Interviewer: The target is the circadian clock protein KaiB from Pseudomonadota: MTLDDRLPDLVDLRLYVTGATPASARAVVNARRFCETHLSGRYRLEVLDIGEHVEQATADQIVAAPTLVRLAPLPLRRFIGDLSDDERLRRSLDPLHGLHAAGAHE

The starting design is a 77-residue minibinder: SKKVKQVENEYARSKKFYFAMILKKAKTEKVLEKARERYLKNIEEYKKVSPKLLEKIKKDTNKEFDKMKKIVKERNQ

Structure prediction before any mutation:
């Protein structure tokens, strides 16, 4: 009918990791998979090492790594851990999850 | 206060990056207006931090979306 009614629910994400470790690599892979699976065409993902970006990590109140942060839409949301559970990530970080899962999320 | 400053920083990032993403994806003024409504609804919880800050941010958000609305309108001509 009309495609103009689609609300752009764009998601701006930042992944904080520590060092070039296997755990950091897994977190990057998991975050990219989540974004392409659930947010394809409507996200931006930036990967930052905490040691090289202490001011940003402090401002985002990062207390552990890996942490995936939804910078927008506001309010800011954080997900701590290895990011292997797509459904938990989706519920926490995708603003469209409630719309897609209407009735199931009450 | 420190919480006010944190929200100001979060909003500054939205202006720099998130509104640009919205503008890139919004095909019509109608879609843009829905994006404005959702963004304004989402920030309403910041009244718990400071009602004055929330009103300042809402005014600035509307100013930015008005600018984006003009851009989208010109694109569609």

Where do they meet?

Designer: The structures and binding effects here are all computed, not measured. Two binder helices lie against KaiB. On helix 1, Y18, M21, I22 and K25 gather around target L10, while R13 forms a salt bridge with target D60. On helix 2, R38 pairs with target D9, and Y39, I43, E45 and Y46 cover the target loop carrying L74 and P75.

Interviewer: The first candidate makes two edits in helix 1, Q6->N and K25->M. What happens?

Designer: It is a predicted loss. In the starting design, Q6 hydrogen-bonds to target Q61 and K25 rests on target L10. Asparagine shortens the reach and methionine removes a charge, but the candidate has no reliable placement, and the two effects can't be separated.

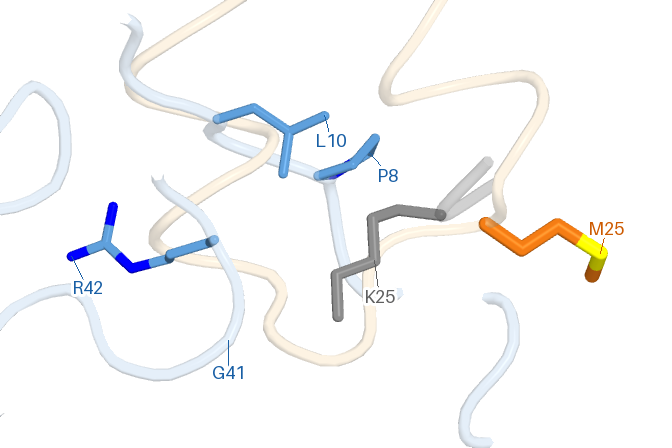
K25->M is overlaid on the earlier design's pose, with the old side chain gray, the new one orange and target P8, L10, G41 and R42 blue. Here and below, any dashes link polar atoms that lie close in one sampled model; a bond that most other predictions lack is treated as absent in the text.

Interviewer: What about E45->M, in helix 2?

Designer: That is predicted to diminish binding, so the starting design remains the running best. E45 lies against target P75. Methionine might seem a natural partner for proline, but its position is too uncertain to explain the result.

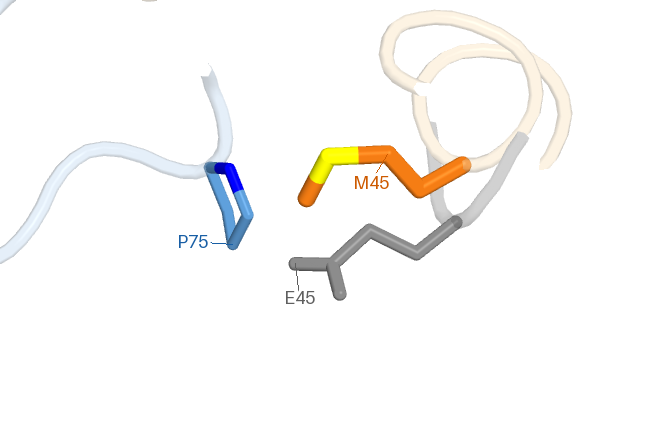
E45->M is shown beside target P75.

Interviewer: And F17->W, in helix 1?

Designer: This is a predicted gain, and it becomes the running best. Phenylalanine only grazes target D12 and R44, whereas tryptophan lies across L10, V11, D12, Y43 and R44 of KaiB. The larger ring probably covers a surface the smaller one can't span. Elsewhere, binder S14 picks up target L74, though some contacts go, including binder Y18's hydrogen bond to the target's L10 backbone.

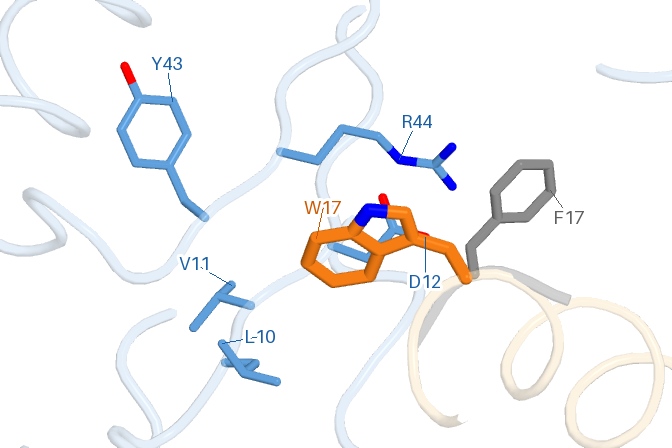
F17->W is shown with target L10, V11, D12, Y43 and R44.

Interviewer: With tryptophan carried forward, what does W17->Y do?

Designer: The candidate is expected to be a much weaker binder. It gives up tryptophan's broad contact and finds no dependable pose. Since phenylalanine and tyrosine both trail tryptophan, this patch seems to favor the double ring specifically.

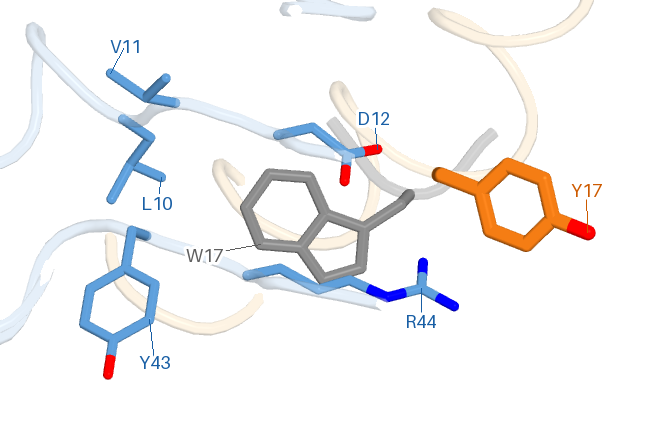
W17->Y is shown with target L10, V11, D12, Y43 and R44.

Interviewer: How does K25->R fare, at the end of helix 1?

Designer: It brings a large predicted loss. Lysine leans on target L10, presumably through its hydrocarbon stem. Arginine keeps the charge but has a broader tip, so charge alone seems insufficient. Where that tip would sit is unclear.

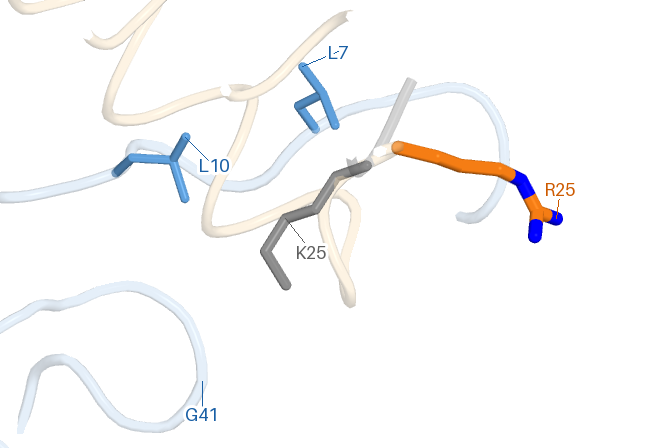
K25->R is overlaid on the earlier pose, near target L7, L10 and G41.

Interviewer: What about M21->Y, one turn back?

Designer: It is predicted to diminish binding sharply. Flexible methionine fits against target L10, and a rigid ring may be harder to accommodate there. That is only an inference, because the new complex can't be modelled with confidence.

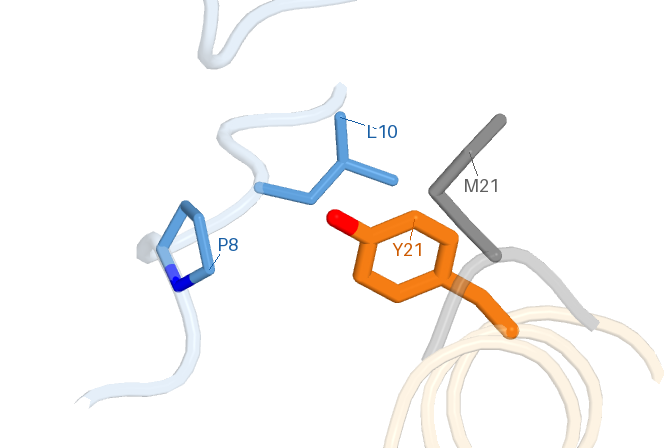
M21->Y is shown with target P8 and L10.

Interviewer: And K25->M by itself?

Designer: That is a large predicted loss against the running best. Methionine could in principle replace lysine's nonpolar contact with target L10, yet no trustworthy arrangement emerges. Lysine's combination of a slender stem and a charged tip may be what matters.

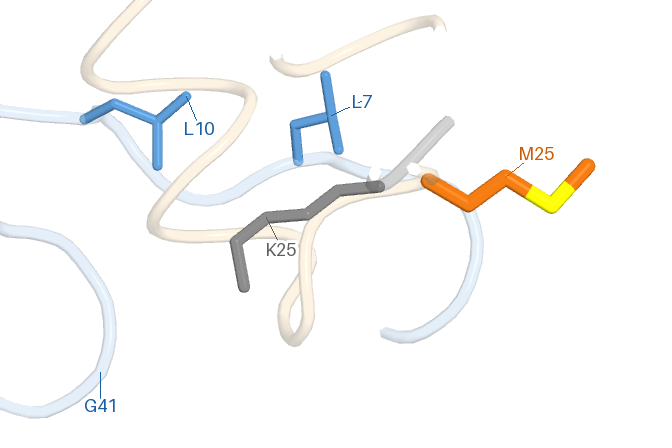
K25->M is overlaid on the earlier pose, near target L7, L10 and G41.

Interviewer: What comes of pairing W17->Y with Y46->V, in helix 2?

Designer: This candidate is expected to be a far weaker binder, and its placement is unresolved. It shrinks both the ring beside target Y43 and the side chain covering target L74 and P75. W17->Y is already costly alone, so valine's share is unknown.

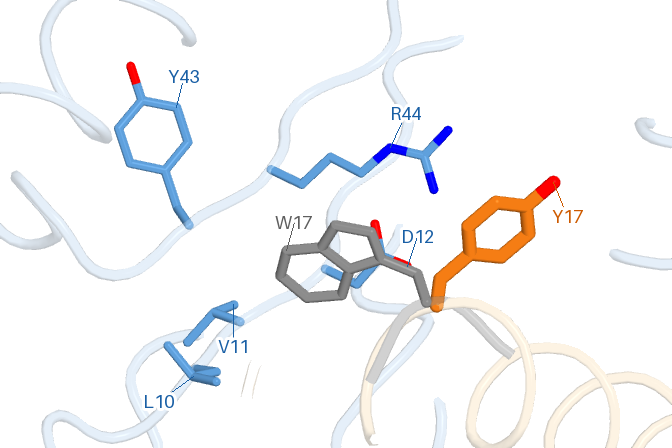
W17->Y appears among target L10, V11, D12, Y43 and R44.

Interviewer: What does A26->Q do, in the loop between the helices?

Designer: The predicted loss is large. Alanine just brushes target L7. A longer, polar side chain might crowd that spot or disturb the turn, but without a credible pose the contacts can't say.

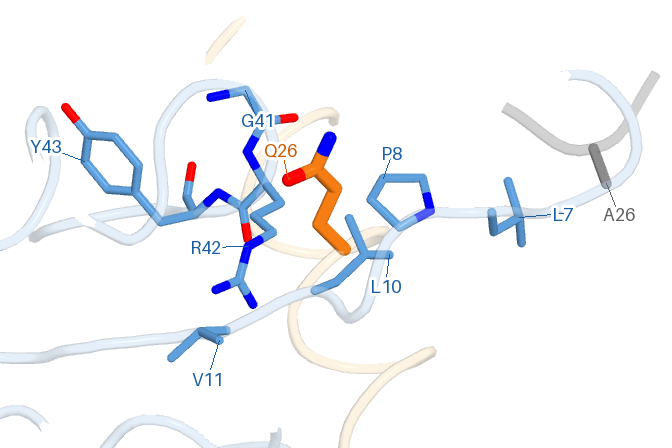
A26->Q is overlaid on the earlier pose, with target residues including L7, P8, L10 and Y43.

Interviewer: And Q6->Y, early in helix 1?

Designer: Predicted binding is essentially unchanged, so the running best keeps glutamine. Tyrosine still touches target Q61 but drops the hydrogen bond to it, while binder R13 regains contact with target L71. Those changes may offset each other.

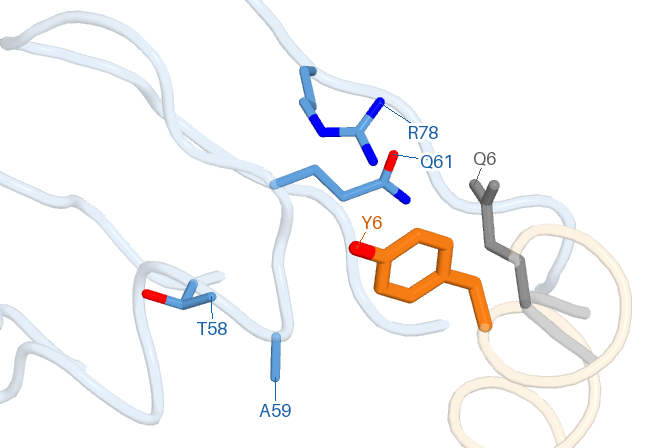
Q6->Y is shown with target T58, A59, Q61 and R78.

Interviewer: How about I22->S in helix 1, together with T28->S in the loop?

Designer: The pair is predicted to boost binding greatly, and both edits enter the running best. I22 sits against target L7, whereas serine only skims target L10. Position 28 has no lasting target contact before or after. The new contacts come from helix 2, where R38 meets target L99 and Y39 meets target P73. Less bulk may let the binder settle differently, but neither edit can be credited alone.

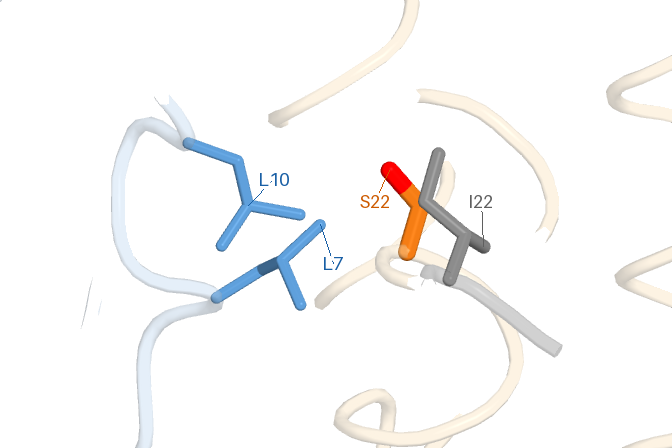
I22->S is shown with target L7 and L10.

Interviewer: From there, what does V31->A do in helix 2?

Designer: The candidate is expected to be a stronger binder and takes over as the running best. Valine makes only glancing contact with target L7, as alanine does with target D5 and L7. Around it, binder K25, A35 and R38 gain contacts with target P8, L7 and R6 respectively, while R38 leaves target L99. The smaller side chain plausibly lets this KaiB loop lie closer.

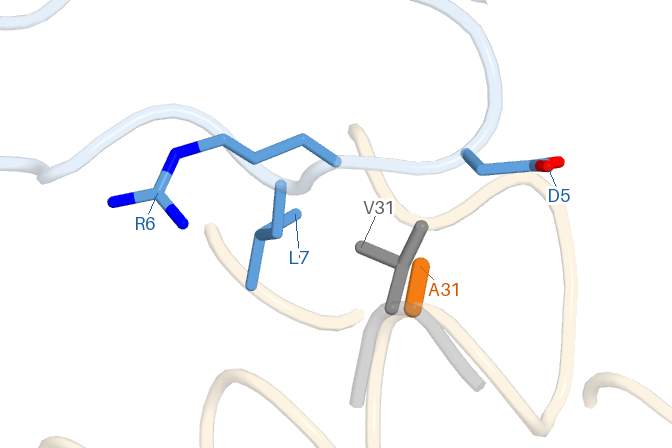
V31->A is shown with target D5, R6 and L7.

Interviewer: What about Y39->F, further along that helix?

Designer: It is a predicted loss. Without the hydroxyl, the ring makes fuller contact with target L74, and binder Y18 gains a hydrogen bond to target D9. However, binder R13 loses its packing and backbone hydrogen bond with target A59, and Q6 fits less closely against target Q61. The local improvement seems to cost more elsewhere.

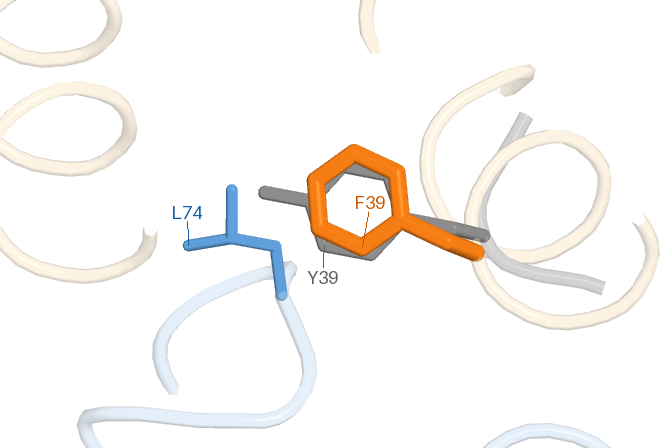
Y39->F is shown beside target L74.

Interviewer: And M21->E, in helix 1?

Designer: That is predicted to diminish binding severely. Glutamate still reaches target L10, but it puts a charge against a nonpolar side chain, which is probably unfavorable. The binder gains contacts with target D4 and D5, while losing Y11's contact with target L74 and R13's hydrogen bond to target A59.

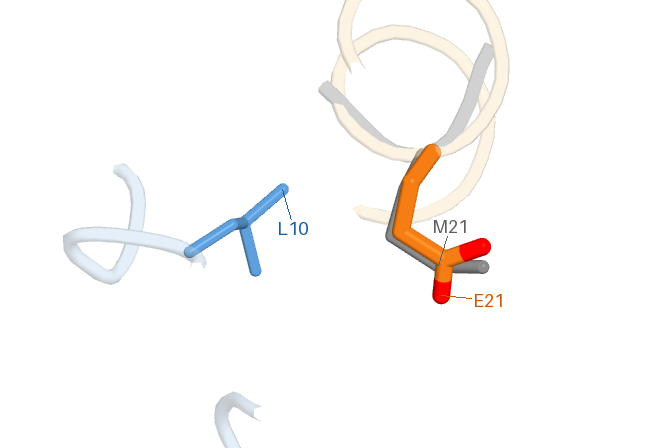
M21->E is shown beside target L10.

Interviewer: How does Q6->I compare with the running best?

Designer: It is expected to be a weaker binder. Isoleucine touches target Q61 without glutamine's hydrogen bond. Tyrosine loses that bond at no evident cost, so the explanation may lie elsewhere: here binder K25 and R38 also lose their packing against target P8 and R6.

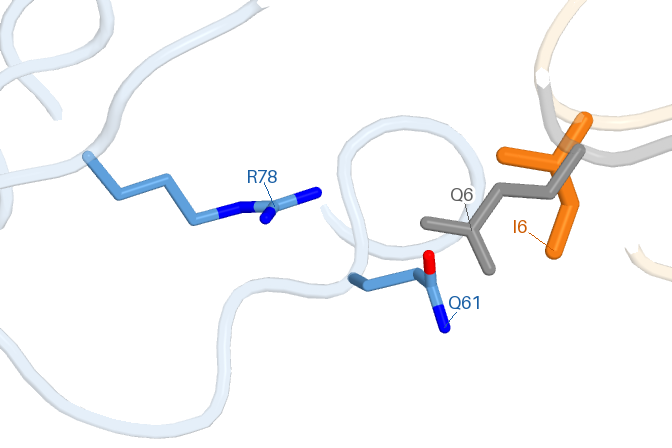
Q6->I is shown with target Q61 and R78.

Interviewer: What if Q6->Y comes with R13->Y, also in helix 1?

Designer: The result is a large predicted loss, with no well-defined pose. Although near the like-charged target R14, binder R13 pairs with target D60 and hydrogen-bonds to the target's A59 backbone. Tyrosine can't form that salt bridge. Since Q6->Y is neutral on an earlier design, R13->Y is the likelier cause, though no candidate isolates it.

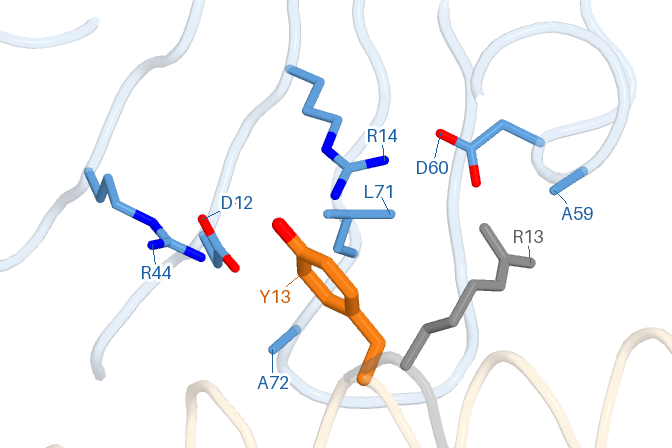
R13->Y is overlaid on the earlier pose, with target residues including R14, A59, D60 and L71.

Interviewer: What does Y11->M do in that helix?

Designer: It is predicted to diminish binding. Either side chain contacts target L74, so the local picture explains little. Binder K30 gains a salt bridge with target D5, but R13 loses its hydrogen bond to target A59 and A35 leaves target L7, suggesting an unhelpful shift.

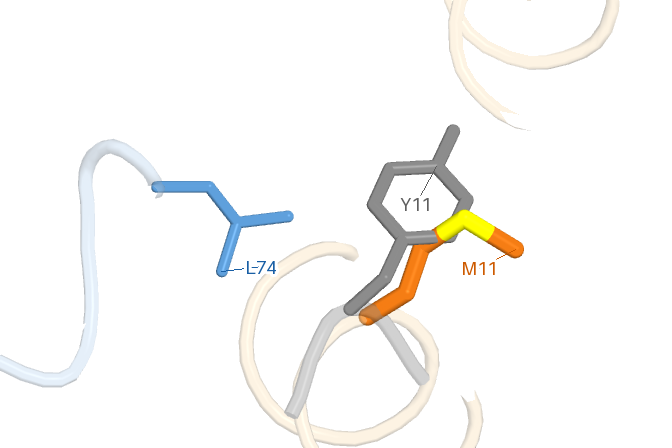
Y11->M is shown beside target L74.

Interviewer: And Y11->M combined with K25->R?

Designer: Together they give a large predicted loss. Methionine keeps the contact with target L74. Lysine lies on target P8 and L10, while arginine lies on target L7 and L10 and hydrogen-bonds to the P8 backbone. Binder Y18 gains target D9, but A35 and R38 part from target L7 and R6. Arginine appears to add to methionine's cost despite the new bonds.

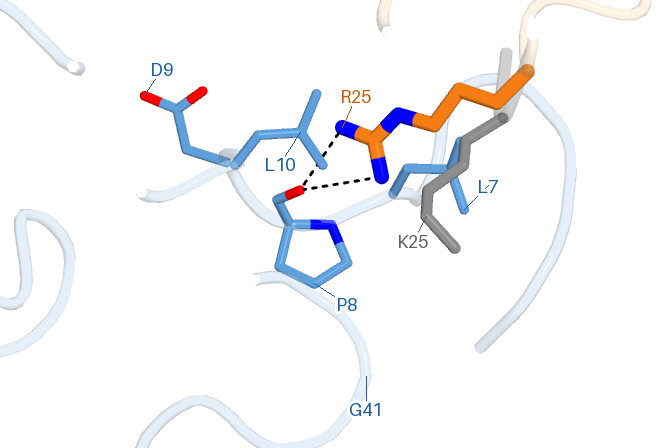
K25->R is shown with target L7, P8, D9, L10 and G41.

Interviewer: What about K25->R with Y39->F?

Designer: That candidate is expected to be a weaker binder. Arginine again bonds to the target's P8 backbone, and phenylalanine sits more fully on target L74 than tyrosine does. Meanwhile binder Y11 loses target L74, and R13 loses target A59. Y39->F alone fares similarly, so arginine's effect here is unclear.

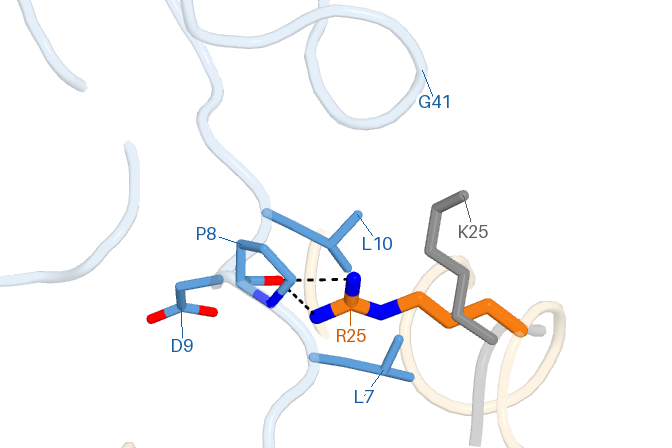
K25->R appears alongside target L7, P8, D9, L10 and G41.

Interviewer: Which design comes out best overall?

Designer: The one carrying F17->W, I22->S, T28->S and V31->A. It is expected to be a much stronger binder than the start, and its interface is modelled with confidence. Its sequence is: SKKVKQVENEYARSKKWYFAMSLKKAKSEKALEKARERYLKNIEEYKKVSPKLLEKIKKDTNKEFDKMKKIVKERNQ

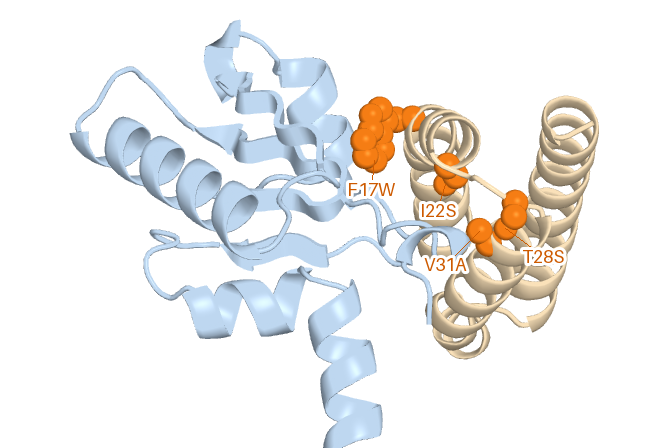
The whole final complex shows the target in pale blue and the binder in pale orange, with side chains that differ from the start as orange spheres.

Interviewer: So what does KaiB want from a binder?

Designer: The predictions favor tryptophan at binder position 17, spanning target L10 to D12, Y43 and R44. Y18, a flexible nonpolar M21 and lysine at 25 complete the cover around target L10. A second, largely nonpolar patch sets binder Y11, S14, I43 and Y46 against the target's L74 and P75 loop. Charged residues flank these patches, with binder R13, R38 and E45 pairing with target D60, D9 and R77 respectively.

Near target L7, the predictions favor small side chains: alanine at binder positions 26 and 31, and serine at 22, which is supported only together with serine at 28. They disfavor a single ring at 17, glutamate or tyrosine at 21, methionine or arginine at 25, and isoleucine at 6, and they prefer keeping Y11, Y39 and E45. An added contact is not enough by itself, since several candidates with predicted losses gain one while loosening the binder's hold on target A59 or on the target's R6 to P8 loop.